Designing a minibinder against ribosomal protein uL15

The surface we are covering is an exposed strand edge, with a charged helix on one side and a hydrophobic patch and a loop on the other. It belongs to large ribosomal subunit protein uL15 from Actinopteri, ray-finned fishes, and our binder is an 88-residue miniprotein.

Here is the target, possibly one domain of the full protein: MRHYHLKRNTLFCPTINLDKLWTLVSEQTRVNYSKKPDGPAPIIDVVRAGFFKVLGKGKLPKQPVIVKAKYFSRRAEEKIKGVGGACVLTA

And here is the starting binder: ESKLEVAIRILKQVIEVLEEEAPEGEEPVAIKLFLPKDPNAPSSVMVYRGKQADYVEPYEGDELFRAKNIKEAIEILREQAKKLEALQ

A model of the two together, with the target as the first chain:
């Protein structure tokens, strides 16, 4: 009983859905990328933001994005593919 | 800017990402490239590392590449980018 607070989570996998993916990027940065379709695609590293897995709920703006995560759902992969982006799994 | 030019730029950016994160090691890598003939359909790149690379299945229109490690995966991506540049 006294040591319950010492237990650690063994299945820690924070998730973020696509409809909140762009909230990790500033509004000005998002607007700047949309104005320059021939420029580099934004790189969104969800792991640095505290998430491990990207899930497919929601819609992405129709512009390419490179997403780095530990895991992607099939829906998320398909929707990122649909806007011409890339999924890169990180260690 | 054409779809081909976008695809080349995305491939080069992915290469840069992998070069920054290319730790020593022999984890397997799988790459799915989607380069549709439809000029209205976007292209894409998917890179899977480690255990997940073993479970990757190509969907319709995907080309699947497998590499023993990130270094070999980068070489594959460079070859694909050069192939696309030759089509310009």
């Amino acid at each position: 009983m006294r040591h319950y607070h010492l237990k650690r989570n063994t299945l820690f996998c924070p998730t973020i859905n696509l409809d909140k993916l762009w909230t990790l990027v500033s509004e000005q940065t998002r607007v700047n990328y949309s104005k320059k379709p021939d420029g580099p695609a934004p790189i969104i590293d969800v792991v640095r933001a505290g998430f491990f897995k990207v899930l497919g709920k929601g819609k992405l703006p129709k512009q390419p994005v490179i997403v780095k995560a530990k895991y992607f759902s099939r829906r998320a992969e398909e929707k990122i593919k649909g806007v011409g982006g890339a999924c890169v799994l990180t260690a | 800017e054409s779809k081909l030019e976008v695809a080349i730029r995305i491939l080069k950016q992915v290469i840069e990402v992998l070069e920054e994160e290319a730790p020593e090691g022999e984890e397997p890598v799988a790459i799915k490239l989607f380069l549709p003939k439809d000029p209205n359909a976007p292209s894409s790149v998917m890179v899977y590392r480690g255990k997940q690379a073993d479970y990757v299945e190509p969907y319709e229109g995907d080309e699947l590449f497998r590499a023993k490690n990130i270094k070999e995966a980068i070489e594959i991506l460079r070859e694909q980018a050069k192939k696309l540049e030759a089509l310009q």

Every structure and every change in binding you will meet is computed, and none is confirmed by measurement.

At the start, the binder's second strand pairs with the target's edge, with V45 and V47 making backbone hydrogen bonds to target G85, C87 and L89. The binder's first helix lies across target I43, I66 and V88 and reaches the target loop from D38 to A41. On the other side, the binder meets the target helix bearing R74, E77 and K81. Each round puts mutations into the parent sequence, meaning the best design so far, and is judged against it.

1. The binder is changed by R9E and F34W. What follows for predicted binding is impairment. R9, in the first helix, hydrogen-bonds to the backbone of target D38 and G39, whereas glutamate only rests against target P40. On the first strand, tryptophan meets target K81 as phenylalanine does. The lost hydrogen bonds look like the likelier cause, though the mutations are not tested apart.

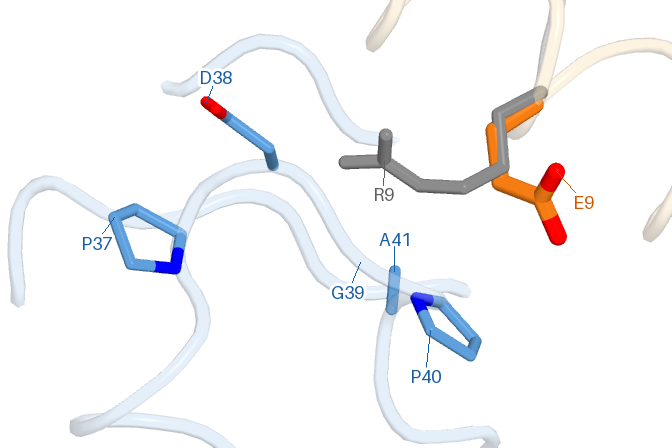
R9E beside target D38, G39 and P40, with the old side chain gray, the new one orange and target residues blue. In every panel, a dashed line is a polar contact in that particular model; some don't hold up in repeat predictions, and the text doesn't count them.

2. The I10T and M46E changes seem, in the prediction, to hurt badly. In the parent sequence, helix residue I10 touches target I66, and strand residue M46 lies against target K81 and C87. The variant cannot be placed reliably, so we can only suspect that losing nonpolar contact on both sides of the paired strands is costly.

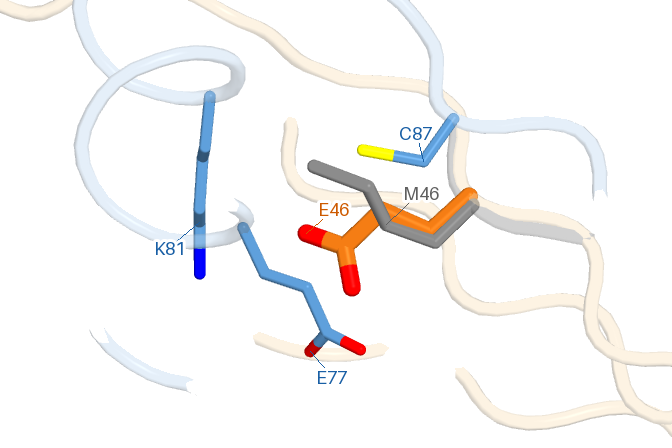
M46E, laid onto the earlier design's pose, with target E77, K81 and C87.

3. Relative to the parent sequence, L18F and E21R make a much poorer predicted binder. Both sit in the first helix, where L18 grazes target V88 and E21 forms a salt bridge with target K68. Arginine could repel that lysine and phenylalanine could crowd the helix, but there is no trustworthy model of the complex to check.

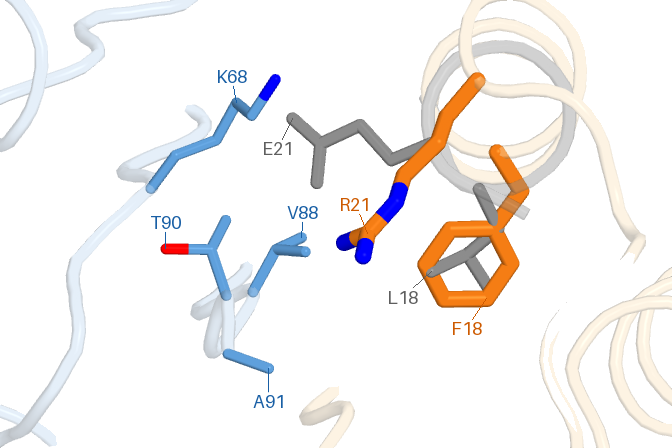
E21R and L18F with target K68, V88 and T90.

4. Basically, R9F and Y48F push predicted binding sharply downward. Phenylalanine can reproduce neither R9's hydrogen bonds to the target loop nor the one from Y48, on the second strand, to target E77. Losing polar anchors on both flanks is a plausible explanation, although the variant's own contacts remain uncertain.

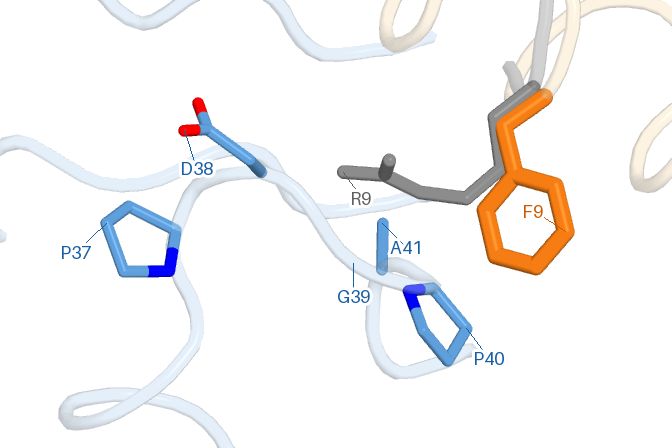
R9F with target residues P37 through A41.

5. The binder is changed by V14A and Q52N. What follows is a large predicted impairment. V14, in the first helix, covers target V88, and Q52, in the second, leans on target L89. Both replacements are shorter and may fall short of these hydrophobic partners, but no dependable arrangement emerges to show it.

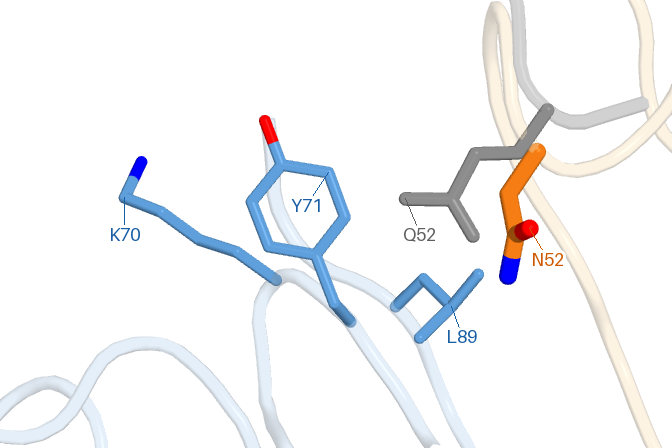
Q52N with target K70, Y71 and L89.

6. The M46P and R49F changes, both on the second strand, seem to hurt modelled binding. Phenylalanine settles against target L89, which R49 only brushes, while proline trades target K81 and C87 for E77. Binder K32 gains a salt bridge to target E77, but binder I10 and P42 lose contacts. Proline has a constrained backbone and no amide hydrogen, so it may distort the pairing strand.

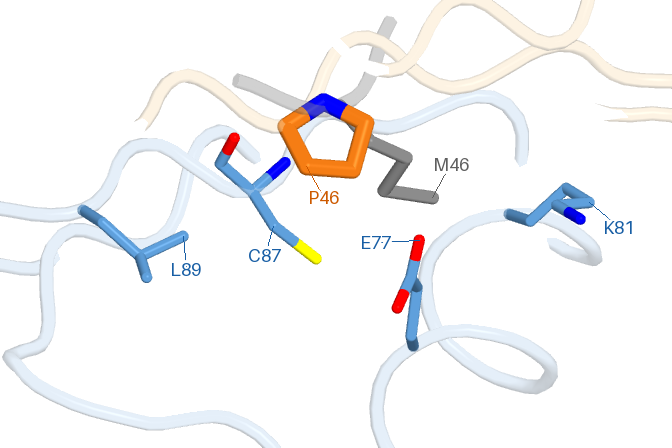
M46P with target E77, K81, C87 and L89.

7. Relative to the parent sequence, F34Y and Y48F make a poorer predicted binder. Position 34 still meets target K81. F48 keeps target L89 but lets go of E77, hydrogen bond included, and binder I10 leaves target I66. Binder K32 and M46 pick up E77, apparently without compensating. The tyrosine hydroxyl at 48 may therefore matter.

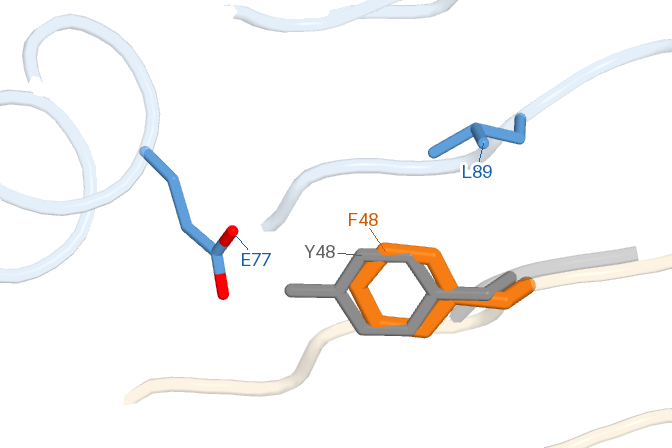
Y48F with target E77 and L89.

8. Basically, I10L and P42R push predicted binding upward. Leucine keeps target I66 and also reaches G85. In the binder's loop, arginine gives up proline's contact with target G82, stays against V83 and G84, and hydrogen-bonds to the V83 backbone, which a proline side chain cannot do. Target V88 passes from binder V14 to V47. Either mutation could be responsible, and both enter the parent sequence.

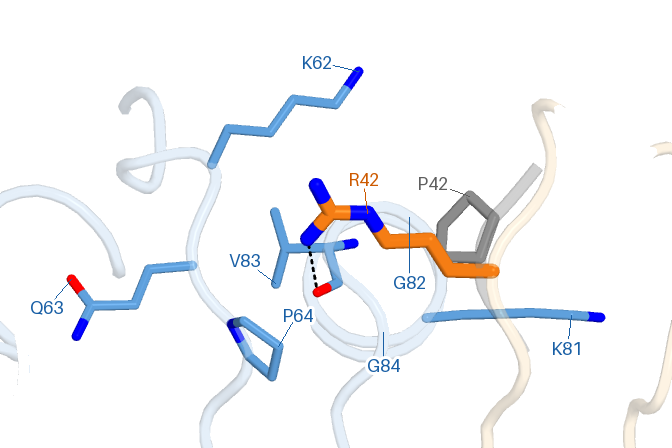
P42R with target G82, V83 and G84.

9. The binder is changed by L10N and S43L. What follows for computed binding is severe impairment, with no convincing docked structure. L10 sits against target I66 and G85, while loop residue S43 skims target G84 and G85. Polar asparagine may suit the hydrophobic patch poorly, and leucine may be too bulky beside those glycines.

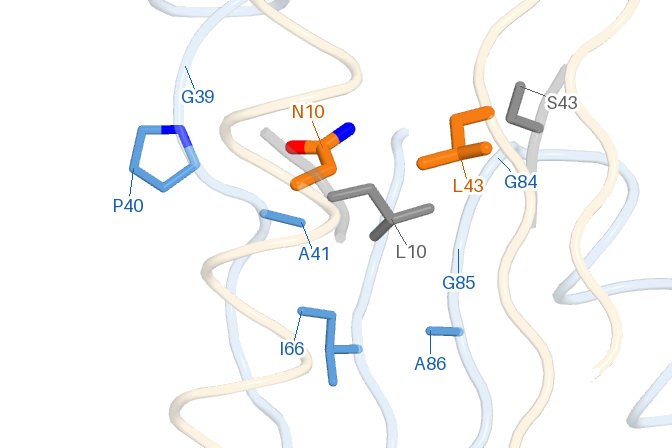
L10N and S43L with target I66, G84 and G85.

10. The V45I and Y59R changes seem to help predicted binding. Isoleucine, another branched residue at home in strands, preserves the backbone bonds to target G85 and C87. At loop position 59, arginine lies against target R74 as tyrosine does and adds a salt bridge to target E78. That attraction may outweigh having like charges close together. We carry both mutations forward.

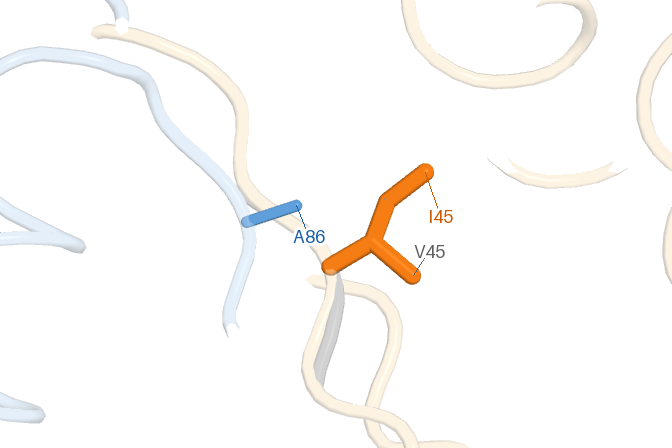
V45I with target A86.

11. Relative to the parent sequence, E21D and F34Y make a roughly equivalent predicted binder. The shorter aspartate loses the salt bridge to target K68 and only just reaches T90, while tyrosine keeps the contact with target K81. So that bridge appears dispensable here, unless the mutations offset each other. The parent sequence stays.

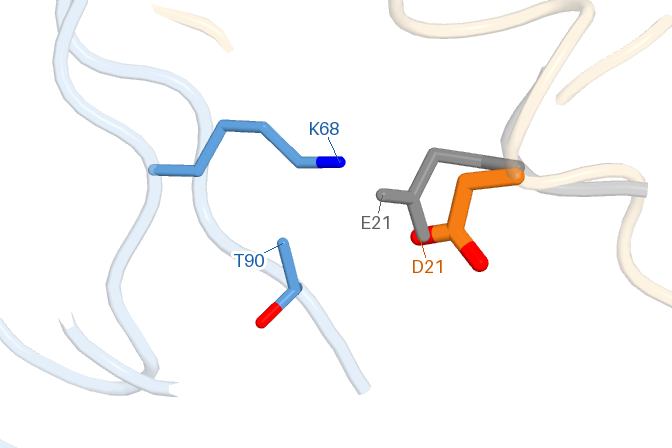
E21D with target K68 and T90.

12. Basically, R9K and F34I push modelled binding downward. Lysine retains the hydrogen bond to the target D38 backbone but loses arginine's contact with G39 and P40. Isoleucine still touches target K81. Elsewhere, binder S44 gains a hydrogen bond to target G85, and binder R42 loses its snug fit against target V83. Perhaps arginine's broad, flat tip matters at position 9, beyond its charge.

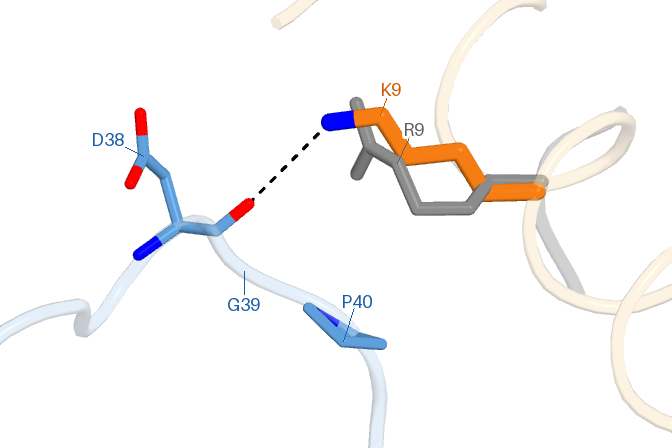
R9K with target D38, G39 and P40.

13. The binder is changed by E1P and M46N. What follows for predicted binding is enhancement. At the binder's amino terminus, E1 puts a negative charge near target D38, and proline makes a neutral contact there instead. Asparagine gives up methionine's contacts with target E77 and K81 but stays against C87 and hydrogen-bonds to its backbone. Binder S44 also bonds to the target G85 backbone. Less repulsion and a better-fastened strand may both contribute, and both mutations join the parent sequence.

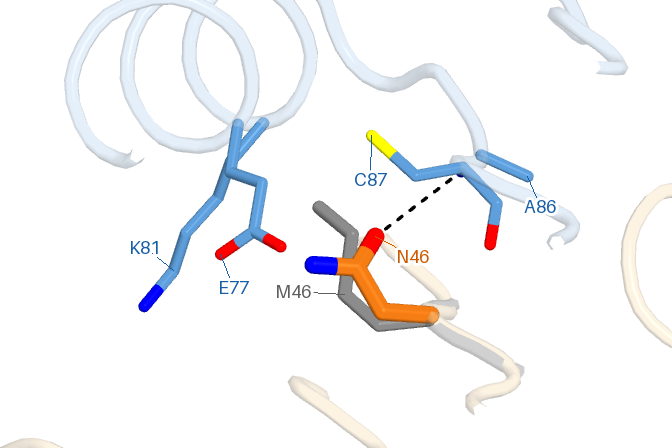
M46N with target E77, K81 and C87.

14. The Y48W and R59V changes seem to hurt computed binding. Tryptophan spreads over target E77, C87 and L89 but lacks tyrosine's hydrogen bond to E77. Valine makes no lasting contact, so the salt bridge to target E78 goes. New polar links, from binder K32 and N46 to target E77 and from binder E21 to target T90, apparently cannot make up the difference.

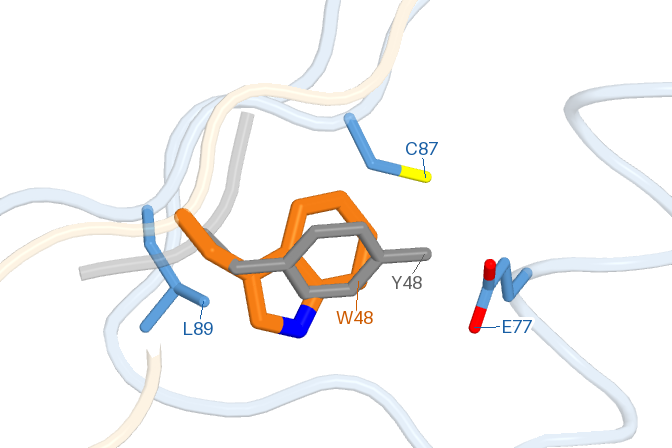
Y48W with target E77, C87 and L89.

15. Relative to the parent sequence, R9Y and Q13M make a far poorer predicted binder. Tyrosine still covers target G39 and P40, and methionine, a helical turn along, touches target I43 and I66. But the original hydrogen bonds to the backbone of target D38 and A41 disappear, as does the one from binder N46 to target C87. Nonpolar contact seems a poor substitute along this loop.

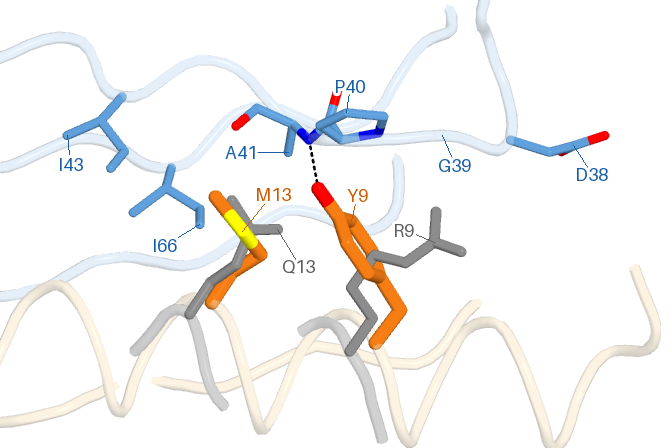
Q13M and R9Y with target D38 through A41, I43 and I66.

16. Basically, R42N and S44L push predicted binding steeply downward. Asparagine bonds to the backbone of target G82 in place of V83. Leucine keeps target K81 but cannot make serine's hydrogen bond to G85. Binder I45 loses its backbone bond to G85 too, and hydrophobic contacts shift around target I43 and V88, suggesting that this end of the strand pairing loosens.

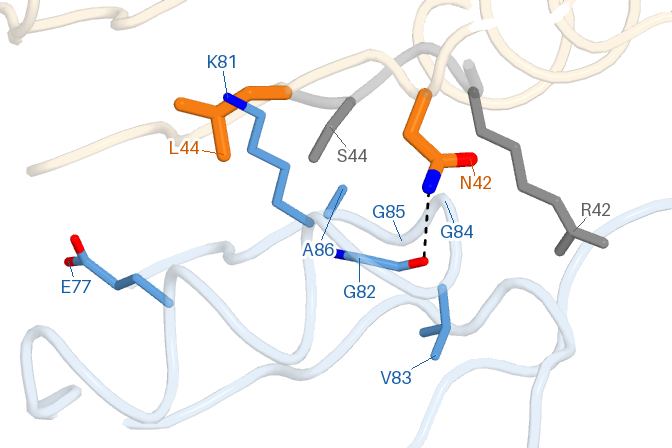
R42N and S44L with target residues K81 through A86.

17. The binder is changed by Q13S and Y48F. What follows is a large predicted loss of binding. Serine scarcely reaches target I66 and loses glutamine's hold on P40 and the A41 backbone. Phenylalanine touches target E77 and L89 without the hydrogen bond. Binder E21 and K32 gain polar contacts, while binder R9 slips off target G39 and V47 off target V88. The drop exceeds that in round 7, which also includes Y48F, hinting at a role for Q13, though the parent sequences differ.

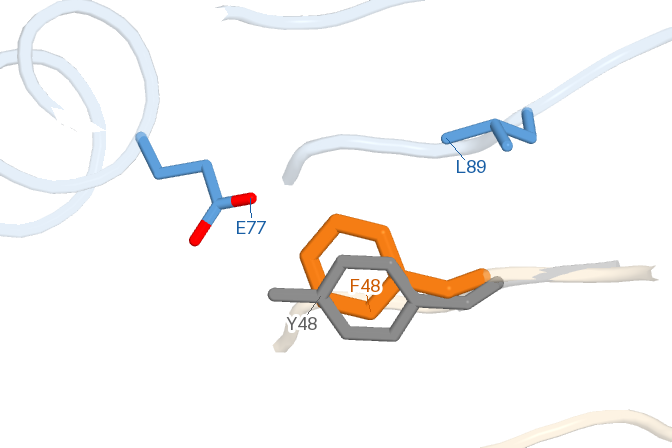
Y48F with target E77 and L89.

So the best design is the one from round 13, carrying E1P, I10L, P42R, V45I, M46N and Y59R. It is predicted to bind far better than the start, and its interface is modelled with confidence.

Here is its sequence: PSKLEVAIRLLKQVIEVLEEEAPEGEEPVAIKLFLPKDPNARSSINVYRGKQADYVEPREGDELFRAKNIKEAIEILREQAKKLEALQ

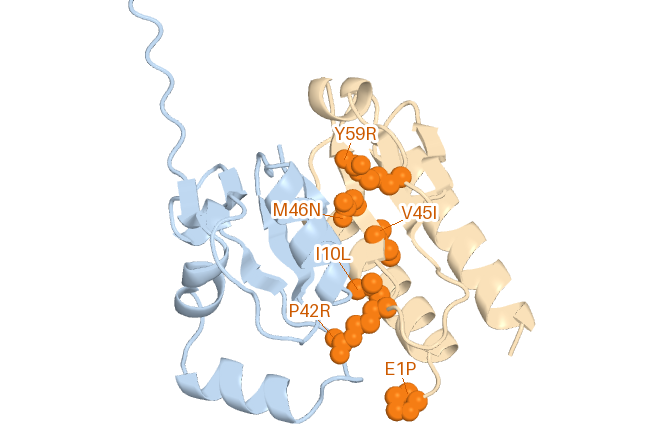
The whole final complex, with the target pale blue, the binder pale orange and side chains that differ from the start as orange spheres.

What does this target want from a binder? Since the mutations come in pairs, the lesson at any one position is an inference. At the centre, the predictions favor a regular strand, with binder I45 and V47 paired to target G85, C87 and L89. They also favor side chains that hydrogen-bond to the target's exposed backbone: arginine at binder position 42, and small, polar serine and asparagine at 44 and 46.

Along the binder's first helix, the predictions favor R9 and Q13, which both lie against the target loop and bond to its backbone. They favor hydrophobic residues, as in binder L10 and V17, over target I66 and I43, and a neutral first residue beside target D38. Facing the target helix, the preferred design offers the Y48 hydroxyl to E77, R59 to E78, and F34 and D62 to K81.

The changes to avoid, on these predictions, are replacing binder R9, Q13 or Y48, putting a polar residue at 10, proline or glutamate at 46, or leucine at 43 or 44, and shortening 14 and 52 together. A shorter acid at 21 appears tolerable, whereas arginine there, alongside L18F, fares badly. Above all, the predictions favor keeping hydrogen bonds to the target's backbone over exchanging them for hydrophobic bulk.